Mutating a minibinder against ribosomal protein L7Ae

The starting design was a 79-residue minibinder that laid its second helix across a Eubacteriales ribosomal protein of the L7Ae/L30e/S12e/Gadd45 family. Every structure and binding effect described here was computed, and none was measured.

Target sequence: MLYDLENTIQIVGTKQTIKHLEKGDAKVVFVAKDADDRVTGQVVELAKAKNVQVEFVDTMKELGEKCNIEVKTAVAAIIA

Starting binder sequence: ETITIDQLEDAIEKYKSGEKRNLTRTQERYLNAIVDNAYMESDNGVITREELQEILDSGGKVSEEMYDIVYEIFDIALQ

Predicted structure:
């Protein structure tokens, strides 16, 4: 529903999230605390440089569940 | 047989562009997450079919359709 689009995770994955951060349309980025820094580090640095909110989730399993997918998820985002 | 993470990504895009390939939004998000998982499991940016299967097996209950899609993508990547 359009009302909930702002608070619905729409983007999954490091590459897609970086793409949207560079475009300037990422609203909030979610990063799993137990994910490998090799995957998440660039996302966190770029989000901070762009003044985009970073919200940490305890585990990749929890983030995957929040994204309604059956796989561990390191990075996800809401876009405007 | 092995593929690189770049080959996996390219194969996903080729799969999505096929006329008979209608992925749901959830399936597309799943594939994007698989790429990150594949990168984390690789030592040198290279992954086997077995390693990819282990990623699917370690998650929640994944449909047989999703296994079929991922295996087809692996086969595309080998071409």
């Amino acid at each position: 529903m359009l009302y909930d689009l702002e608070n619905t995770i729409q983007i999954v994955g490091t590459k897609q999230t970086i793409k949207h951060l560079e475009k300037g349309d990422a609203k909030v980025v979610f990063v799993a605390k137990d994910a490998d820094d090799r995957v998440t580090g660039q996302v966190v640095e770029l989000a901070k440089a762009k003044n985009v909110q970073v919200e940490f989730v305890d585990t990749m399993k929890e983030l995957g569940e929040k994204c309604n997918i059956e796989v561990k998820t390191a990075v996800a985002a809401i876009i405007a | 047989e092995t593929i690189t993470i770049d080959q996996l990504e390219d194969a996903i895009e080729k799969y999505k562009s096929g006329e008979k390939r209608n992925l749901t939004r959830t399936q597309e998000r799943y594939l994007n997450a698989i790429v990150d998982n594949a990168y984390m499991e690789s030592d040198n940016g290279v992954i086997t079919r077995e390693e990819l299967q282990e990623i699917l097996d370690s998650g929640g209950k994944v449909s047989e359709e999703m296994y079929d899609i991922v295996y087809e993508i692996f086969d595309i990547a080998l071409q």

Along that helix, the binder's Arg29 and Tyr30 met the target's Val12 strand and Ile69 loop, while its Asp36 sat against target Thr14. Farther on, binder Tyr39 and Met40 covered the area around target Val39. Each step mutated the parent sequence, meaning the best design up to that point, and was compared with it.

The first step combined R29E and G60S. Binder Arg29 had hydrogen bonded to the backbone of target Ile9 and Cys67, and Gly60, in a binder loop, had paired backbones with target Glu70. Predicted affinity was about the same. Glu29 bonded to target Gln10 instead and Ser60 kept the backbone pairing, suggesting that the arginine's bonds were replaceable.

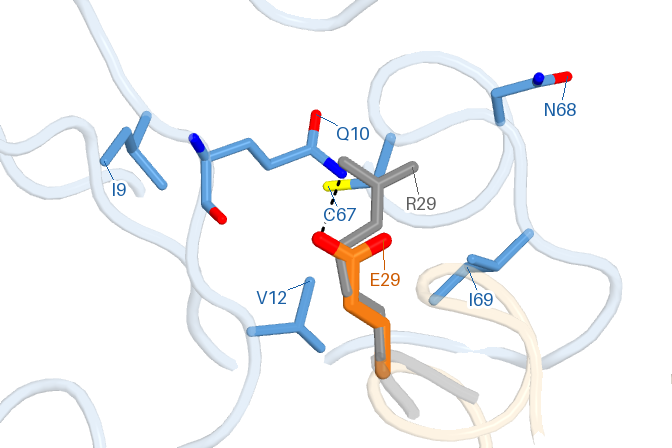
R29E near target Ile9, Gln10, Val12 and Cys67, with the old side chain gray, the new one orange and target residues blue. Each close-up shows one of several predicted models, with close polar atoms joined by dashes; a bond that most other predictions lack is treated as absent in the text.

Next came N32M in helix 2 and G59S in helix 3. Asn32 had only brushed target Val12, Gly13 and Gln16, as Gly59 had target Glu70. The modelled interaction was essentially unchanged. Met32 settled against target Val12 and Gln16, but closer packing brought no evident net gain.

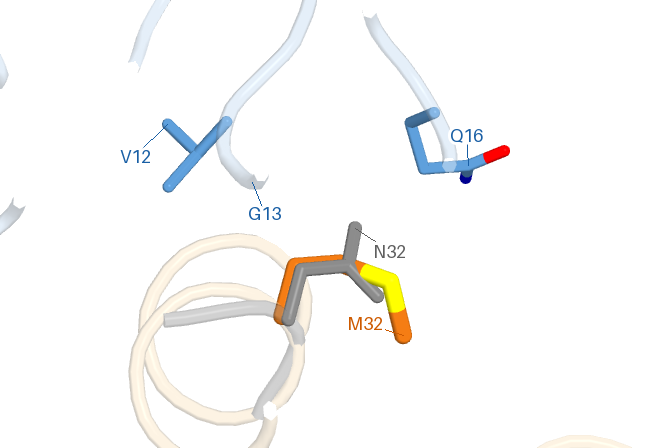
N32M beside target Val12, Gly13 and Gln16.

R25Y, D36F and N37S all altered helix 2. Arg25 had grazed target Gln10, binder Asp36 had hydrogen bonded to both the side chain and backbone of target Thr14, and Asn37 to the backbone of target Lys72. This variant was predicted to bind far worse and had no reliable placement on the target. Phenylalanine cannot make aspartate's hydrogen bonds, a plausible cause, though the other mutations may have contributed.

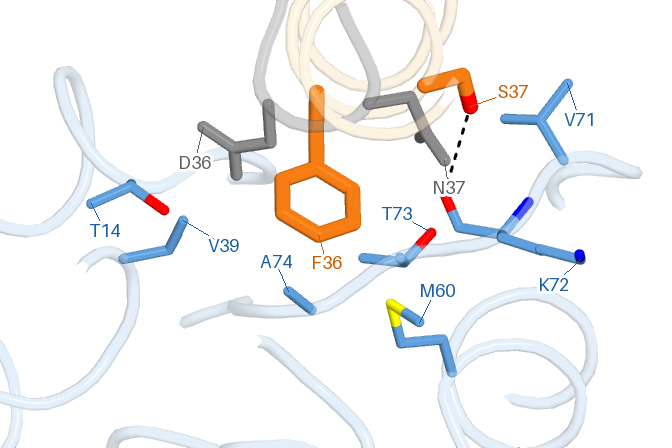
D36F and N37S among target Thr14, Val39 and Lys72.

Another step brought R29A, M40Y and G60E. Arg29 and Gly60 had bonded to the target's backbone, while Met40 had nestled among target Asp36, Val39 and Met60. Predicted affinity was much lower. Tyr40 reached further, to target Ala35 and Ala74, but the hydrogen bonds at binder positions 29 and 60 disappeared. The rigid ring may have fitted poorly, or Glu60 may have been repelled by target Glu70.

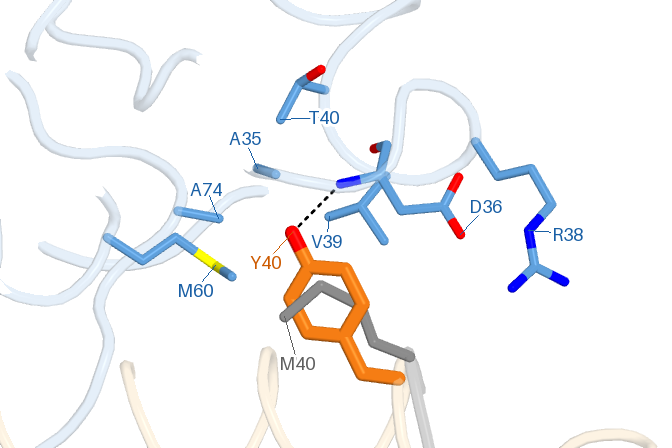
M40Y among target Ala35, Asp36, Val39, Met60 and Ala74.

D36N and Y39L changed the aspartate on target Thr14 and the tyrosine lying against target Arg38 and Val39. The modelled interaction got weaker. Asn36 held the threonine's side chain but lost its backbone, and Leu39 traded packing against Arg38 for a bond through its own backbone. A charged carboxylate probably suited the Thr14 site better than an amide, although the two mutations were not separated.

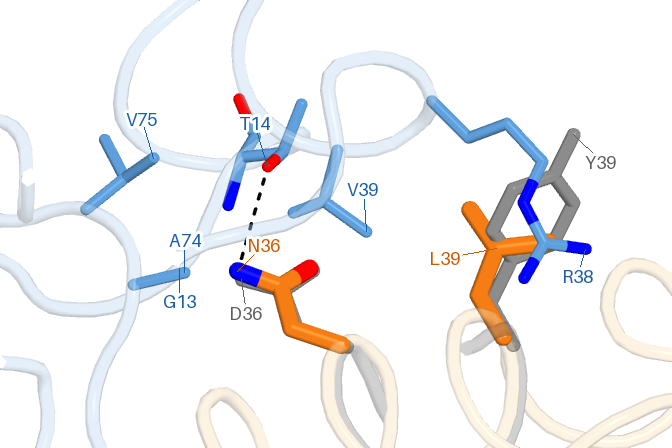
D36N and Y39L with target Thr14, Arg38 and Val39.

Y39W and M40H replaced the neighbouring residues that covered target Val39. The resulting design was predicted to bind more weakly. Trp39 no longer lay against target Arg38, and His40 retained only target Met60, so these rings seemed to follow the surface less well than the original pair.

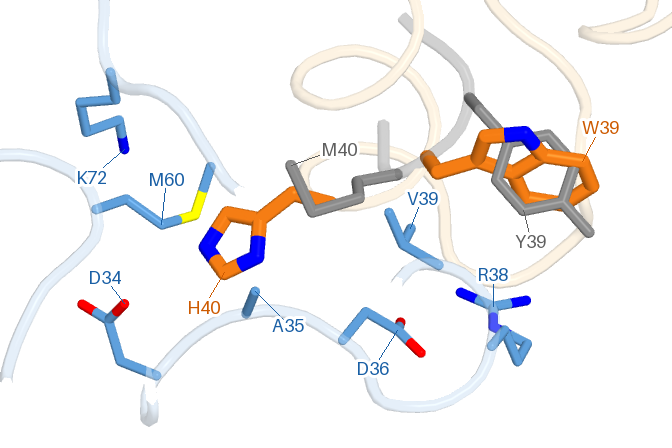
M40H and Y39W near target Asp36, Arg38, Val39 and Met60.

With R25K, R29A and M40D, the changes fell on the arginine near target Gln10, the arginine over target Val12 and the methionine against target Met60. Predicted affinity dropped. Lys25 made no lasting contact and Ala29 lost the arginine's hydrogen bonds. Asp40 bonded to the backbone of target Asp36 but sat near its negative charge, probably a poor exchange for nonpolar packing.

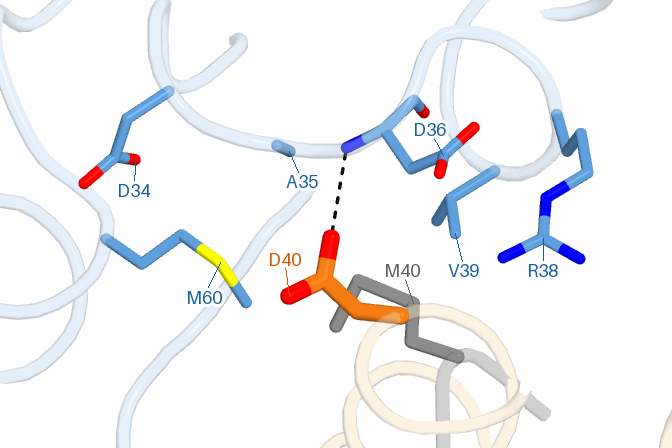
M40D beside target Asp36, Val39 and Met60.

N37H and Y39Q followed. Asn37 had bonded to the backbone of target Lys72, and Tyr39 had rested on target Arg38 and Val39. This pair was predicted to bind worse. His37 kept the bond and added packing on target Met60 and Lys72, whereas Gln39 lost Arg38. These mixed changes offered no clear explanation.

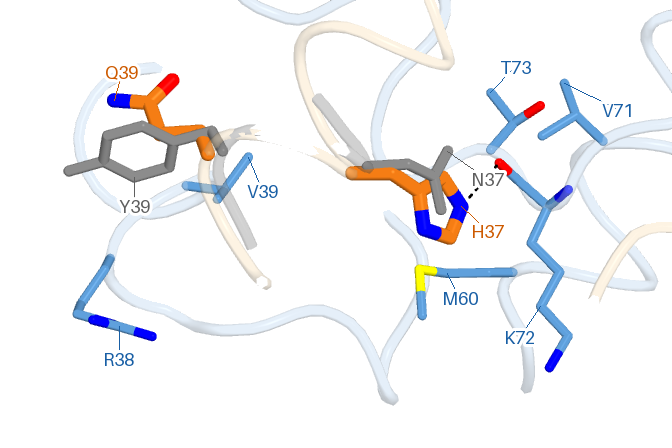
N37H and Y39Q with target Arg38, Val39, Met60 and Lys72.

A33Y and D36Y put tyrosines in the middle of helix 2. Ala33 had faced target Val12 and the loop from Ile69 to Thr73 with only light contact, and binder Asp36 had held target Thr14. The modelled interaction got far weaker, and no dependable complex emerged. The rings probably crowded the helix away from the target, besides removing the aspartate's bonds.

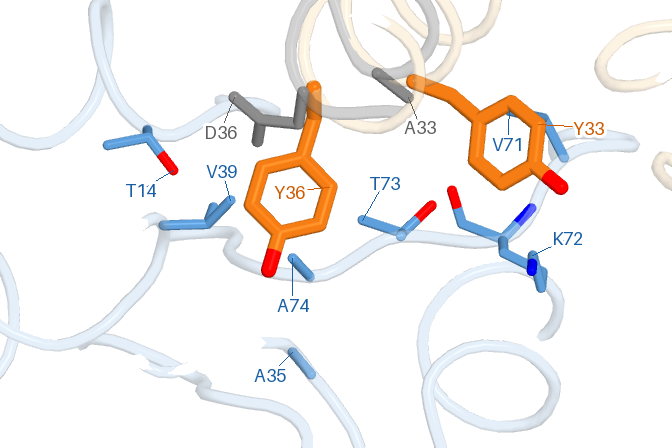
D36Y and A33Y, laid onto the parent's pose, near target Thr14, Val71 and Thr73.

Then came N32Q, D36S and M40I, at residues that had respectively skimmed target Val12, bonded to target Thr14 and leaned on target Met60. Predicted affinity fell steeply, leaving the binder's position uncertain. Serine may have been too short to stand in for aspartate, and branched isoleucine may have lacked methionine's reach.

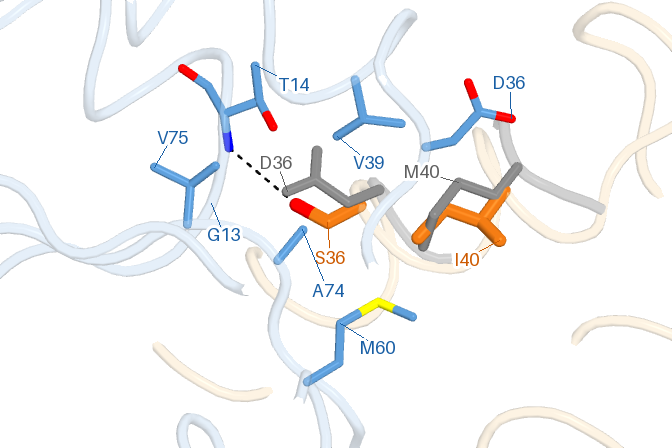
D36S and M40I among target Thr14, Val39 and Met60.

E9Y, in helix 1, was paired with Y39E. Glu9 had formed a salt bridge with target Lys15, and Tyr39 had covered target Arg38 and Val39. The variant was predicted to bind better and became the parent sequence. Tyr9 lay along target Lys15 and hydrogen bonded to target Lys19, while Glu39 stayed on target Val39. Binder Asp6 took over the salt bridge, and binder Glu13 bonded to target Gln16. Fuller engagement of helix 1 may have helped, as may an acid near target Arg38.

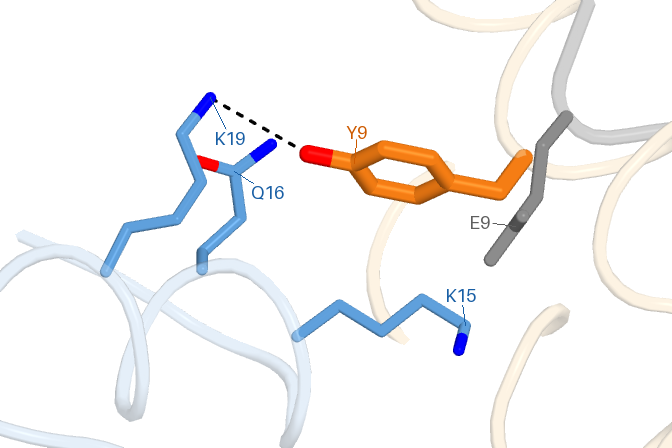
E9Y beside target Lys15, Gln16 and Lys19.

On this parent, R29M, N37L and E41A were tried. Arg29 had bonded to the backbone of target Ile9 and Cys67, and Asn37 to that of target Lys72, which Glu41 scarcely reached. Predicted affinity held level. Met29 packed against target Val12, Cys67 and Ile69, and Leu37 against Lys72, so nonpolar contact apparently made up for the missing hydrogen bonds.

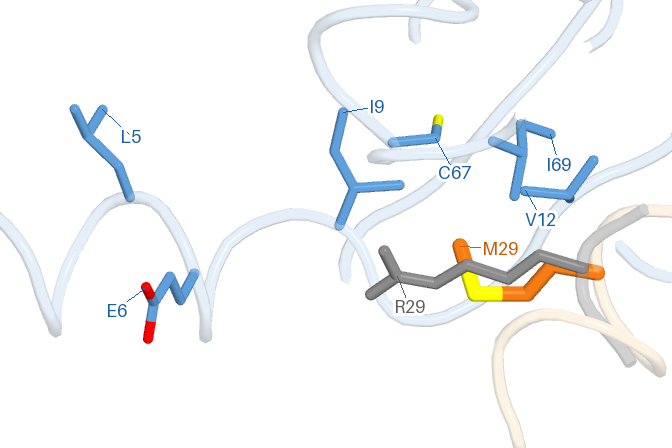
R29M with target Ile9, Val12, Cys67 and Ile69.

Y9R, N37K and E39D altered the tyrosine on target Lys15, the asparagine bonded to target Lys72 and the glutamate on target Val39. The design was predicted to bind much more weakly. Asp39 gained a salt bridge to target Arg38, but Arg9 brought positive charge next to Lys15, which lost its bridge to binder Asp6. Lys37 lay against Lys72 without the backbone bond. Repulsion from the target's lysines was a likely contributor.

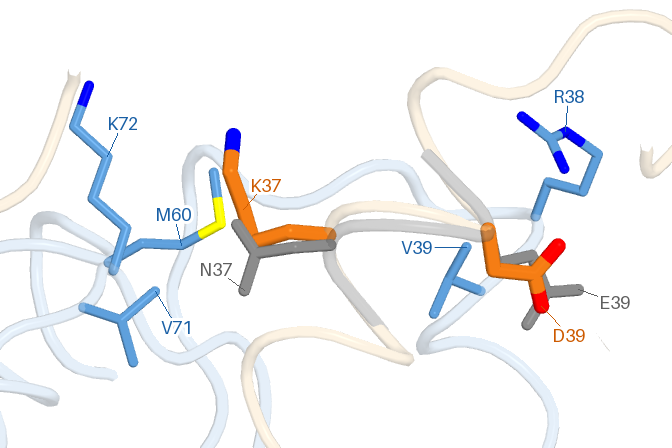
E39D and N37K near target Arg38, Val39, Met60 and Lys72.

K16E and E39V came next. Lys16, in the binder's first helix, had lightly touched target Gln16, and Glu39 had rested on target Val39. The modelled interaction weakened. The new valine kept that packing, but Glu16 made no stable contact, and binder Asp6 and Glu13 lost their links to target Lys15 and Gln16. Either a disturbed helix 1 or the missing acid at position 39 could have been responsible.

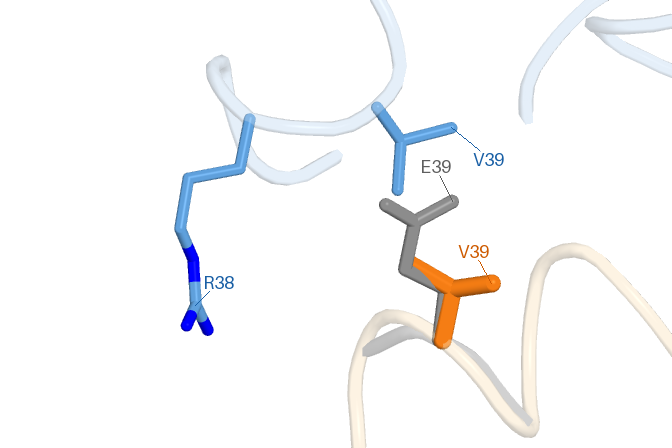
E39V beside target Arg38 and Val39.

R29M and N37L returned, now with Y30Q. Arg29 and Asn37 had bonded to the target's backbone, and Tyr30 had lain across target Glu70 and Val71. Predicted affinity was higher, and all three mutations entered the parent sequence. Met29 covered target Val12 and Ile69, Gln30 bonded to the backbone of Ile69, and Leu37 packed against target Met60 and Lys72. Binder Arg25 and Asn32 also gained bonds to the target's backbone at Gln10 and Val12. The earlier level result with R29M and N37L pointed toward a role for Gln30, though that variant also carried E41A.

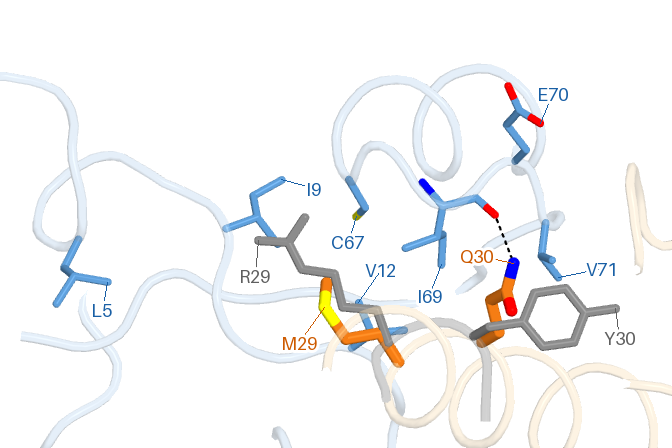
R29M and Y30Q with target Val12, Ile69, Glu70 and Val71.

K20E, N22P and V62L fell in the binder's loops. Lys20 and Asn22 had no persistent target contact, and Val62 just reached target Val71. The variant was predicted to bind about as well as its parent. Leu62 sat more fully against Val71, apparently without adding much.

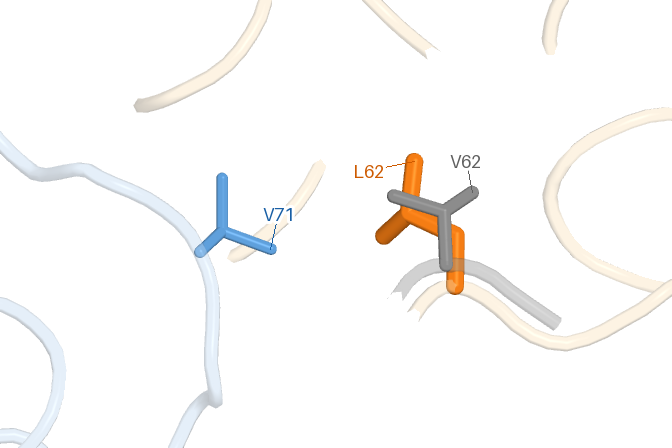
V62L next to target Val71.

V62L was then combined with E41A. Val62 had grazed target Val71, and in this parent Glu41 had grazed target Arg38. There was little change in the modelled interaction. Leu62 again met Val71 and Ala41 made no lasting contact, suggesting that both positions were peripheral.

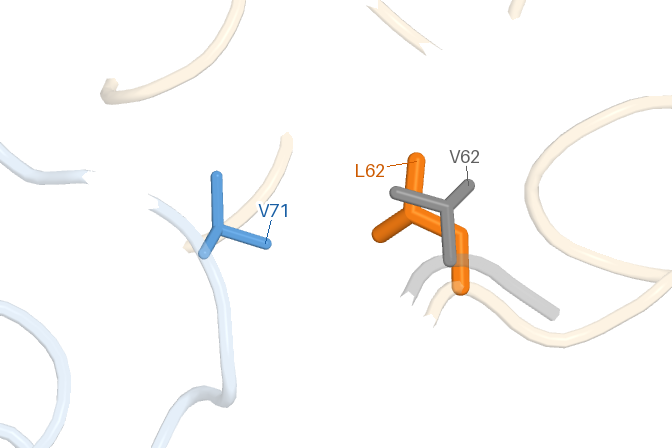
V62L with the target's Val71.

R25K, N32Y and L37E changed helix 2 again. Arg25 and Asn32 had bonded to the backbone of target Gln10 and Val12, and Leu37 had spanned target Met60 and Lys72. Predicted affinity stayed similar. Lys25 kept its bond, Tyr32 switched to target Gln16, and Glu37 retained only Lys72. Binder Asp6 regained its salt bridge while backbone bonds to the target's Ile69 loop were lost, so gains and losses may have cancelled.

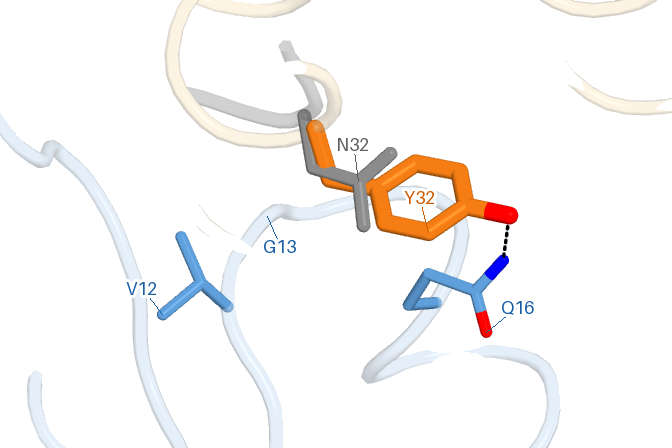
N32Y beside target Val12, Gly13 and Gln16.

A33F, L37E and E39D replaced the alanine facing that target loop, the leucine on target Met60 and Lys72, and the glutamate against target Arg38 and Val39. This design was predicted to bind far worse, with no trustworthy arrangement of the complex. L37E had been tolerated before, and an earlier E39D variant had at least docked, making bulk at position 33 the likeliest cause.

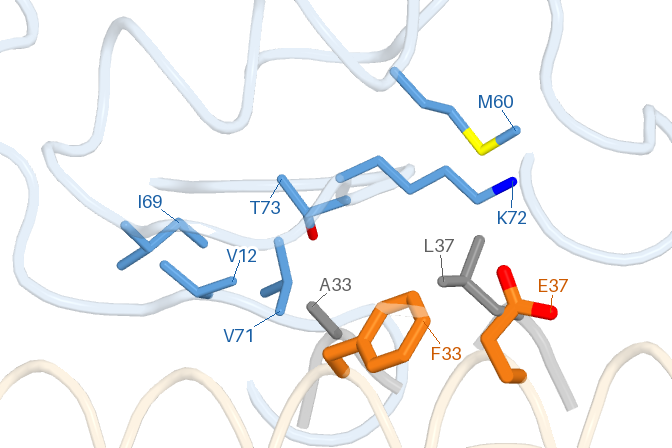
A33F and L37E among target Val12, Met60, Ile69 and Lys72.

The best design overall carried E9Y, R29M, Y30Q, N37L and Y39E. It was predicted to bind more tightly than the start, with a confidently modelled interface.

Final binder sequence: ETITIDQLYDAIEKYKSGEKRNLTRTQEMQLNAIVDLAEMESDNGVITREELQEILDSGGKVSEEMYDIVYEIFDIALQ

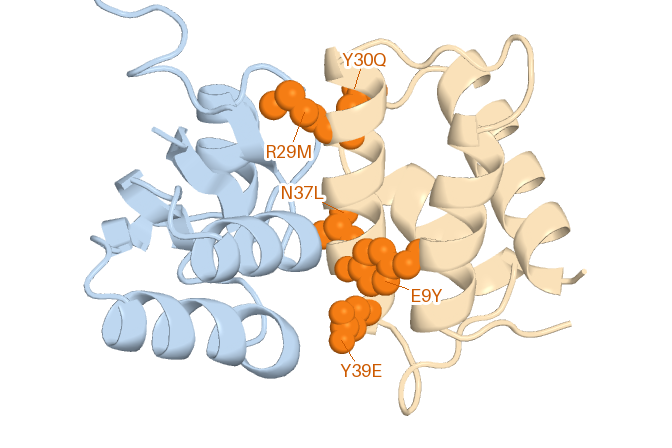
The whole final complex, with the target pale blue, the binder pale orange and side chains that differ from the start as orange spheres.

The predictions favored a helix with aspartate at position 36, bonded to target Thr14, a small alanine at 33, and a flexible methionine at 40 against target Val39 and Met60. Every variant that replaced one of these had lower predicted affinity, though always alongside other mutations. Around that core, they favored nonpolar Met29 and Leu37 together with Gln30, whose amide could reach the target's loop backbone. They also favored Tyr9 on target Lys15, paired with Glu39 near target Arg38. Hydrogen bonds from binder positions 25, 32, 59 and 61 to the target's backbone completed the interface.

Extra packing at binder positions 32 and 62 brought no predicted gain. The changes to avoid, by these predictions, were large rings at 33 or 36, a ring or an acid at 40, and positive charges at 9 and 37 beside the target's lysines.